# Designing a minibinder against phosphoheptose isomerase

The target is a phosphoheptose isomerase from Chrysiogenaceae, possibly a single domain of the full protein.

Target sequence: MDTYDIISRQLKEHRQLLDQMEQLIPTIATIADVIAGALRHKHKVLLMGNGGSASDAMHMAGELLGRFLLERHSYPAIALCADNAAMTAIANDYGYENVFRRQVEGLCQGGDIVFGISTSGNSPNVISAMEEAHRKGGVTISLSGRDGGKLAAMTHHSIIIPSPHTPRIQEMHIMVIHILCDLIEKRMEFG

The starting design is a helical minibinder of 63 residues: DAQELIRTAARNRAQNGLLPPEEKELYKELLNAPDEKFDEVYEKAKKELGEEPFAPALALAKQ

Backbone model:
Amino acid sequence: MDTYDIISRQLKEHRQLLDQMEQLIPTIATIADVIAGALRHKHKVLLMGNGGSASDAMHMAGELLGRFLLERHSYPAIALCADNAAMTAIANDYGYENVFRRQVEGLCQGGDIVFGISTSGNSPNVISAMEEAHRKGGVTISLSGRDGGKLAAMTHHSIIIPSPHTPRIQEMHIMVIHILCDLIEKRMEFG
Amino acid sequence: DAQELIRTAARNRAQNGLLPPEEKELYKELLNAPDEKFDEVYEKAKKELGEEPFAPALALAKQ
Repeated sequence: MDTYDIISRQLKEHRQLLDQMEQLIPTIATIADVIAGALRHKHKVLLMGNGGSASDAMHMAGELLGRFLLERHSYPAIALCADNAAMTAIANDYGYENVFRRQVEGLCQGGDIVFGISTSGNSPNVISAMEEAHRKGGVTISLSGRDGGKLAAMTHHSIIIPSPHTPRIQEMHIMVIHILCDLIEKRMEFG
Repeated sequence: DAQELIRTAARNRAQNGLLPPEEKELYKELLNAPDEKFDEVYEKAKKELGEEPFAPALALAKQ
């Protein structure tokens, strides 16, 4: 397969997947309402993911805590994957499956948003965190791909990117994150 | 509530654009089943779809 085919195939995959994303508009809108509602009631957003999904979690936290497109007050958001001391200490002492669960145990309060990002929907450390989030009374949201895995069946809300290709899934994940940040700001600042 | 968690799982899975239409309809039937028919519709869905799609919801209901 030559370089042209490698590039062209991936562009085509992205285009085709983007067309399917229109089916997700109502779900994306609902999740924006849920997050904005939680923020209006002084709750916070806890985000998590592994690898590229850890980058996405940190990206979204930065957009909420900093700002996105509007000048506005900070919205409370924490990417649990960003605290290297917590991640390494928990992994060392309790195992990697617990790196997000232990932080949810300590930080999550009733009504908080717990937002897990997993392209497979089957990341054990995200699943374990969602189990703990339910025990804490958190509102659980998953952003996944493929068939949604276990996460789609256990979170209050779920966005499933309908692709088997991790790079394509993550392209849609960052797009959804940006759309959510835009909608959340508008709902928080203009109602 | 196990019933509510199962309905939530069905709603989330029915949104999957890659599902065959007949599977998507089973999830929609379960999501929309009246309370008095829920167990009957759930057993039908399990028979056709298997137990795996619902196992995480059932695990949450037990914790």

The site spans target helix residues around E131, R135 and A153, a strand that includes S158 and I160, and neighboring loops. Every structure here is computed, and every verdict on binding comes from a prediction, not a measurement.

Mutations always belong to the binder. Each variant is built on and compared with the template, meaning the best design so far.

## A14I, E40A and A57V

Problem: With A14I, E40A and A57V, does the binder become less sticky toward the target?

Solution: Yes, it is predicted to be far less sticky. Binder A14 and E40 have no steady target contact, and A57 in helix 4 only grazes target A153. The variant has no reliable pose. Branched valine may crowd the interface, or the mutations may disturb the binder's fold; the contacts cannot tell us.

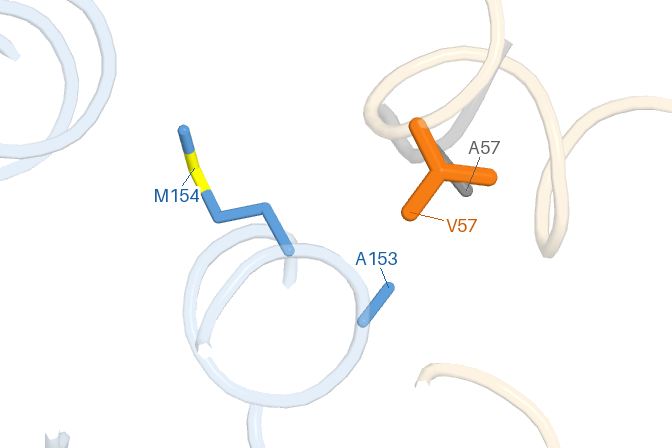
A57V is shown with target A153 and M154, the old side chain in gray, the new one in orange and target residues in blue. In every panel, a dashed line is a polar contact in that particular model; the description keeps to bonds found in a majority of the models.

## N12S, K24L and P56E

Problem: How does the N12S, K24L, P56E variant stack up against the template?

Solution: Far behind it in predicted binding. In helix 1, binder N12 hydrogen-bonds to the backbone of target A152 and T155. Binder P56 rests on target K150 and A153, while K24 merely brushes target Q23. The model can no longer place the binder confidently. Serine may be too short to replace asparagine's bonds, and glutamate may pack less well than proline's ring.

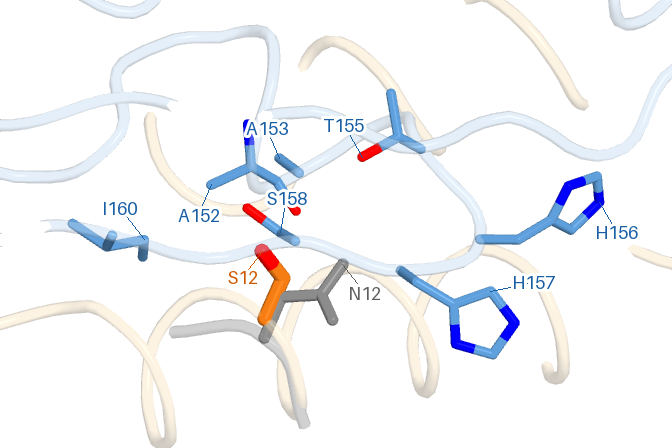
N12S is shown with target residues including A152, T155 and S158.

## R11P, L60R and Q63N

Problem: Are R11P, L60R and Q63N likely to harm binding?

Solution: Yes, the predicted harm is large. Binder R11 hydrogen-bonds to the backbone of target H156, and L60 lies against target E131, H134 and M154. The terminal Q63 bonds to target R135 and the E131 backbone. No dependable pose remains, and each mutation is suspect: proline can break helix 1, arginine puts charge into a packed spot, and asparagine has less reach than glutamine.

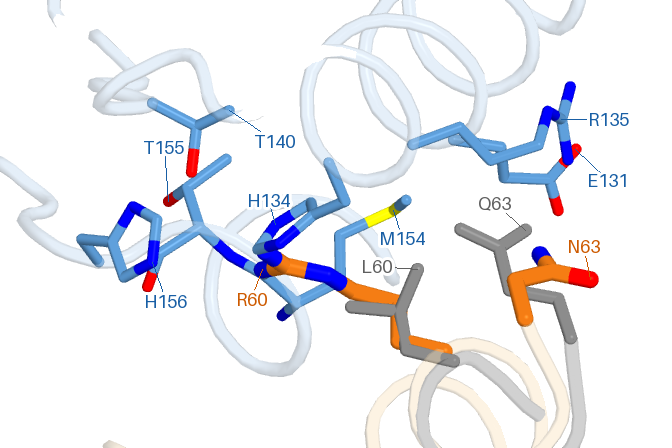
L60R and Q63N are shown with target residues including E131, H134, R135 and M154.

## N12R and Q63S

Problem: Will the target be bound less tightly after N12R and Q63S?

Solution: Yes, much less tightly, the model predicts. Both mutations remove amides that hydrogen-bond to the target backbone, and the binder's placement becomes uncertain. An amide can both donate and accept hydrogen bonds. Arginine's much longer side chain only donates, while serine probably cannot span the gap to target E131 and R135.

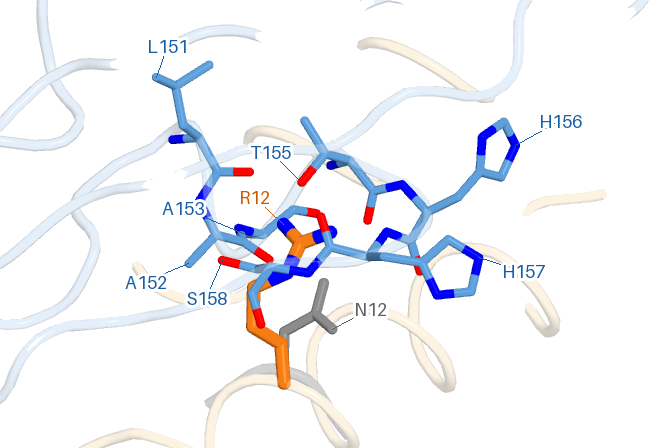
N12R is shown with target residues including A152, T155 and H156.

## A9L and L18Y

Problem: Would I regret ordering A9L with L18Y?

Solution: Probably, since predicted binding gets much worse. Binder A9 in helix 1 sits against target A153, and loop residue L18 against target P162 and S163. The variant yields no trustworthy pose. Leucine may be too bulky at position 9, or tyrosine's hydroxyl may be awkward at 18; this pair cannot separate the two.

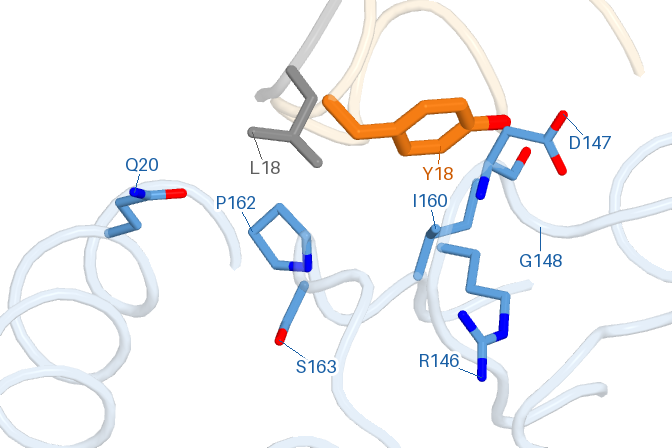
L18Y is shown with target residues including R146, P162 and S163.

## A9V, Q15M and L18S

Problem: With A9V, Q15M and L18S, does the binder lose stickiness toward the target?

Solution: Yes, a great deal in the prediction. Binder loop residue Q15 only skims target L24, T27 and S158, so it has little contact to lose. Valine adds bulk facing target A153, and serine removes the nonpolar surface lying on target P162. Either could explain why no convincing pose emerges.

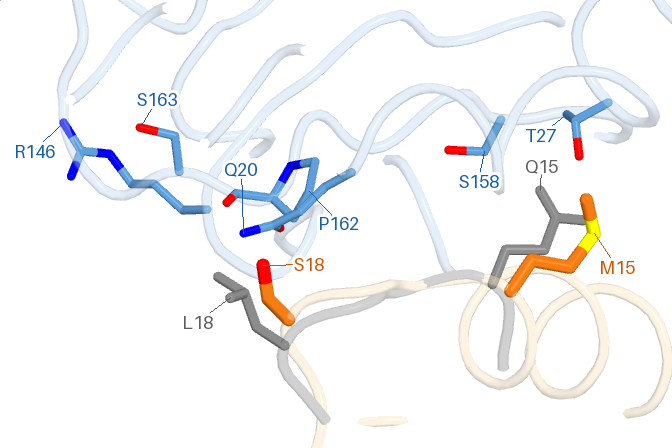
Q15M and L18S are shown with target residues including T27, S158, P162 and S163.

## A9G and L31K

Problem: Where does the A9G, L31K variant stand against the template?

Solution: Ahead of it in predicted binding, so it becomes the template. Binder A9 packs against target A153, whereas G9 only lightly touches target A152 and A153. Position 31, in helix 2, makes no steady target contact before or after.

Losing a methyl group may let helix 1 settle more comfortably, which fits the poor showing of the leucine and valine variants. An indirect benefit from K31 is also possible.

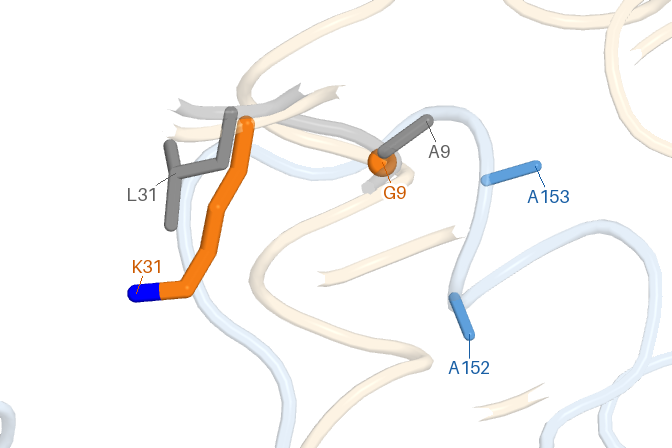
A9G and L31K are shown with target A152 and A153.

## L5Q, A57R and L60T

Problem: Should we expect L5Q, A57R and L60T to hurt binding?

Solution: Yes, predicted binding suffers badly. Binder L5 and A57 both sit at the edge of contact with target A153, and L5 also grazes target H134. The new complex cannot be modelled with confidence. Arginine may not fit at 57, and threonine offers less nonpolar surface than L60 for covering target H134 and M154.

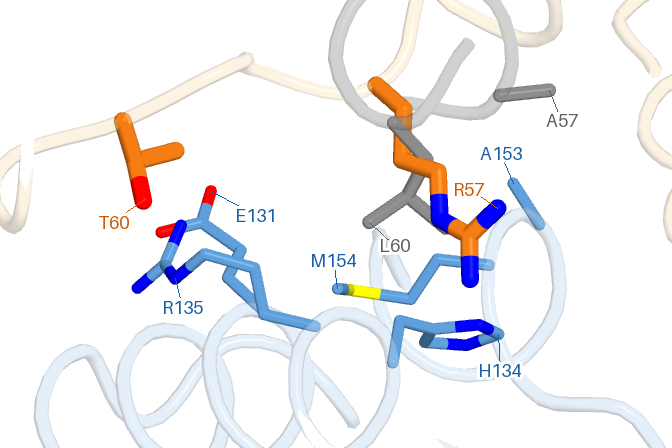
A57R and L60T are shown with target residues including H134, A153 and M154.

## T8I, Q15D and L18F

Problem: Is the target held less tightly after T8I, Q15D and L18F?

Solution: No, it is predicted to be held far more tightly, and this variant becomes the template. Binder I8 packs against target H156 as T8 does, but with a wholly nonpolar side chain. D15 gives up the hydrogen bond that Q15 makes to target T27 in the outgoing template, and just brushes target Q23. F18 keeps leucine's contacts with target R146, P162 and S163 and extends them to D147 and P164.

Elsewhere, binder R13 gains packing on target A153 and L19 on target D147, while N12 loses its packing on target A152. A broad ring lying across the proline-containing loop is a plausible source of the gain, though no variant isolates it. The earlier tyrosine variant also carries A9L, so its result need not count against a ring here.

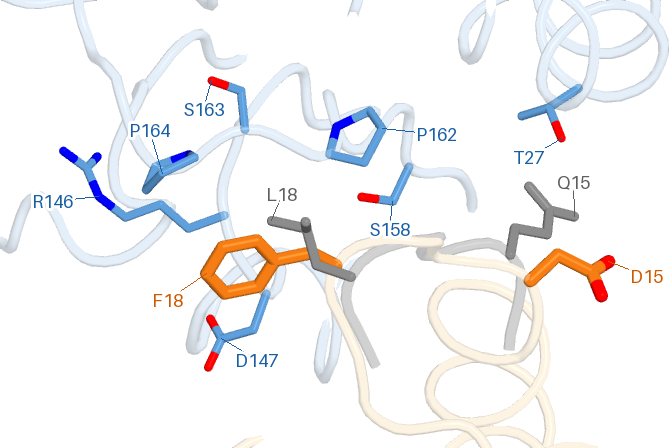
L18F and Q15D are shown with target residues including T27, R146, D147, P162 and P164.

## G9F, R13K and Q63N

Problem: Are G9F, R13K and Q63N mutations I'd regret ordering?

Solution: Probably, as computed binding falls sharply. Binder G9 and R13 both face target A152 and A153, with R13 supplying the packing. The variant finds no reliable pose. Lysine keeps the charge but lacks arginine's flat tip, phenylalanine may collide where glycine fits, and N63 may fall short of target R135.

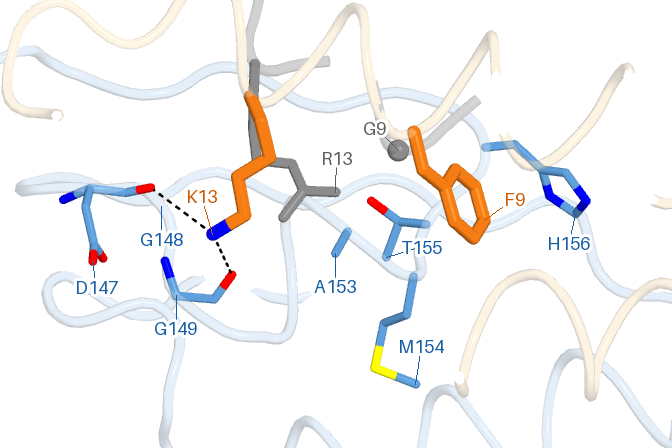
R13K and G9F are shown with target residues including D147, G149 and A153.

## N12F, A57V and Q63K

Problem: Do N12F, A57V and Q63K make the binder less sticky?

Solution: Yes, far less, according to the model. No confident placement survives. Phenylalanine's side chain cannot make N12's hydrogen bonds to target A152 and T155. K63 would bring positive charge toward target R135, and V57 again adds bulk beside target A153. All three could contribute.

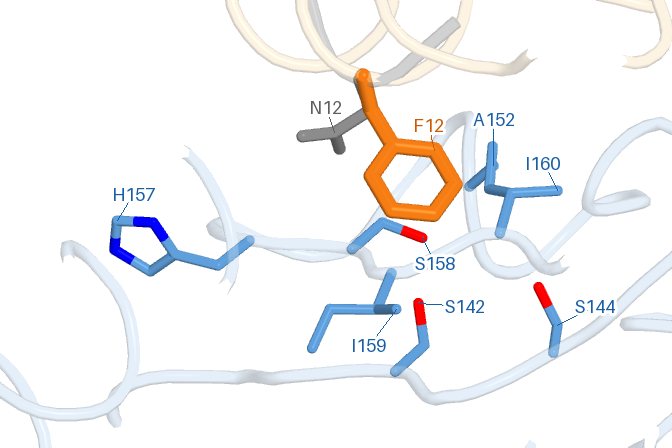
N12F is shown with target residues including A152, S158 and I160.

## P53I and Q63Y

Problem: How does the P53I, Q63Y variant compare with the template?

Solution: It falls far behind in predicted binding. Here we do have a pose to inspect. Position 53 in helix 4 only grazes target A153, as either proline or isoleucine. Binder Y63 still packs against target R135, but glutamine's hydrogen bonds to R135 and the E131 backbone are gone. This suggests that packing alone is insufficient at 63, although replacing P53 could also alter the helix.

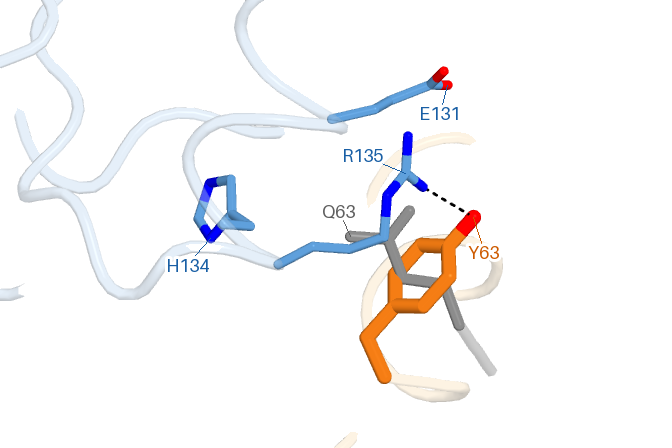
Q63Y is shown with target E131, H134 and R135.

## L5I, G9D and A57D

Problem: Are L5I, G9D and A57D likely to be bad for binding?

Solution: Yes, the prediction is much worse. All three binder positions lightly touch target A153 in the template, and the variant has no credible pose. Aspartates at 9 and 57 would put negative charge beside a methyl group that cannot compensate for lost water. Isoleucine at 5 looks milder, but its share is unknown.

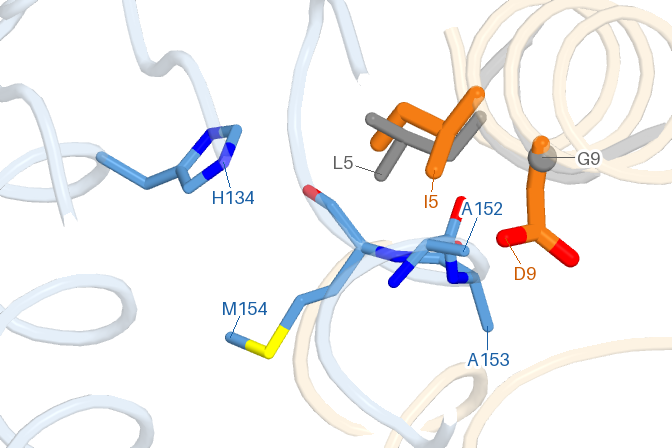
L5I and G9D are shown with target H134, A152, A153 and M154.

## N16F, P56K and Q63N

Problem: Will the binder's grip loosen after N16F, P56K and Q63N?

Solution: Yes, the modelled grip is far weaker. Binder loop residue N16 hydrogen-bonds to the backbone of target R146 and rests on target I160. After the mutations, the pose is uncertain. Phenylalanine's ring cannot supply that bond, K56 may repel target K150, and N63 again shortens the terminal amide's reach.

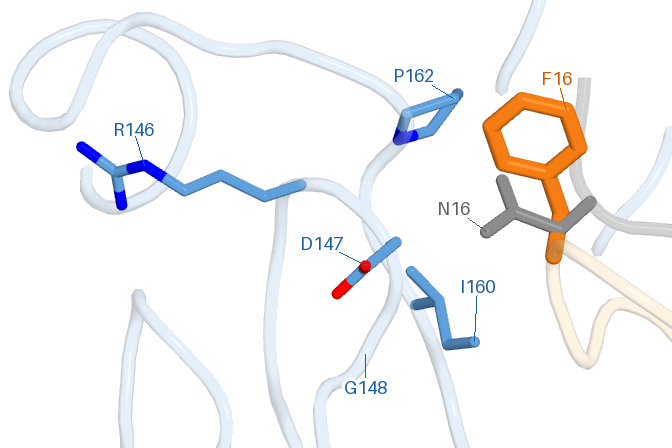
N16F is shown with target residues including R146, D147 and I160.

## I8V, F18A and A57P

Problem: Would I be sorry to have ordered I8V, F18A and A57P?

Solution: Probably, because predicted binding drops steeply. The model offers no dependable pose. Valine trims the side chain facing target H156, and alanine removes the ring spanning target R146, D147 and P162 through P164. Lost packing is a reasonable explanation, but a proline next to binder P56 could also distort helix 4.

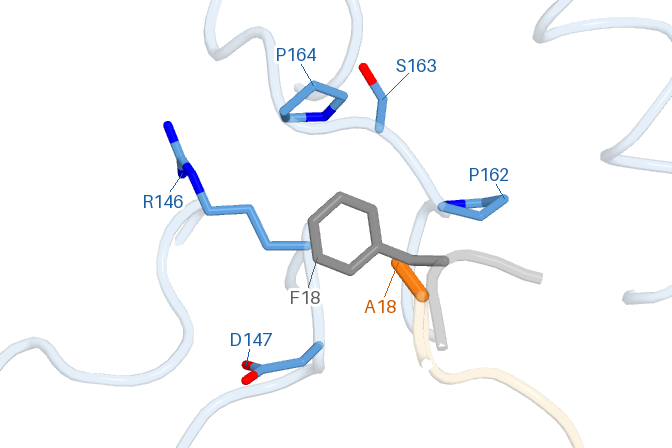
F18A is shown with target R146, D147, P162, S163 and P164.

## What this target wants from a binder

The best design carries T8I, A9G, Q15D, L18F and L31K. It has a confidently modelled interface and is predicted to bind far better than the starting design.

Final sequence: DAQELIRIGARNRADNGFLPPEEKELYKELKNAPDEKFDEVYEKAKKELGEEPFAPALALAKQ

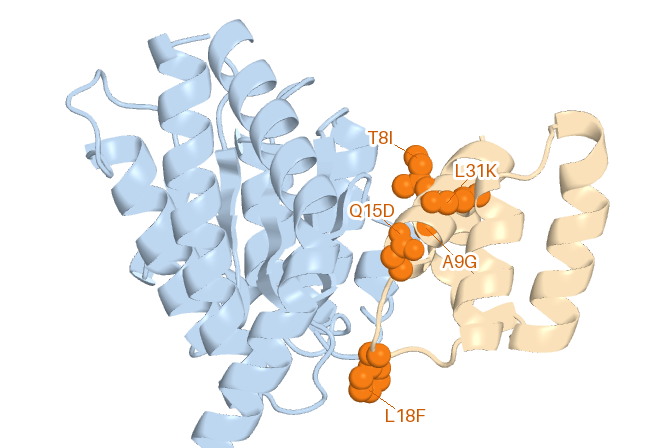
The final complex is shown with the target in pale blue, the binder in pale orange and side chains that differ from the start as orange spheres.

Because the mutations come in groups, the preferences at single positions are inferences. The predictions favor a binder that hydrogen-bonds to the target's exposed backbone: R11 to target H156, N12 to target A152 and T155, N16 to target R146, and Q63 to target E131, with a further bond to R135.

Around these bonds, they favor nonpolar packing: phenylalanine at binder position 18 across the target's R146 and P162 loops, isoleucine at 8 on target H156, proline at 56 on target K150 and A153, and leucine at 60 on target H134 and M154. Binder R13 adds packing on target A152 and A153, and L19 on target D147.

Beside target A153, the predictions favor very small residues, with glycine at binder position 9 and alanine at 57. They argue against bulk or charge at those two positions, against shrinking the side chain at 18, against new prolines within helices, and against replacing the amides at 12, 16 and 63, even with similar side chains.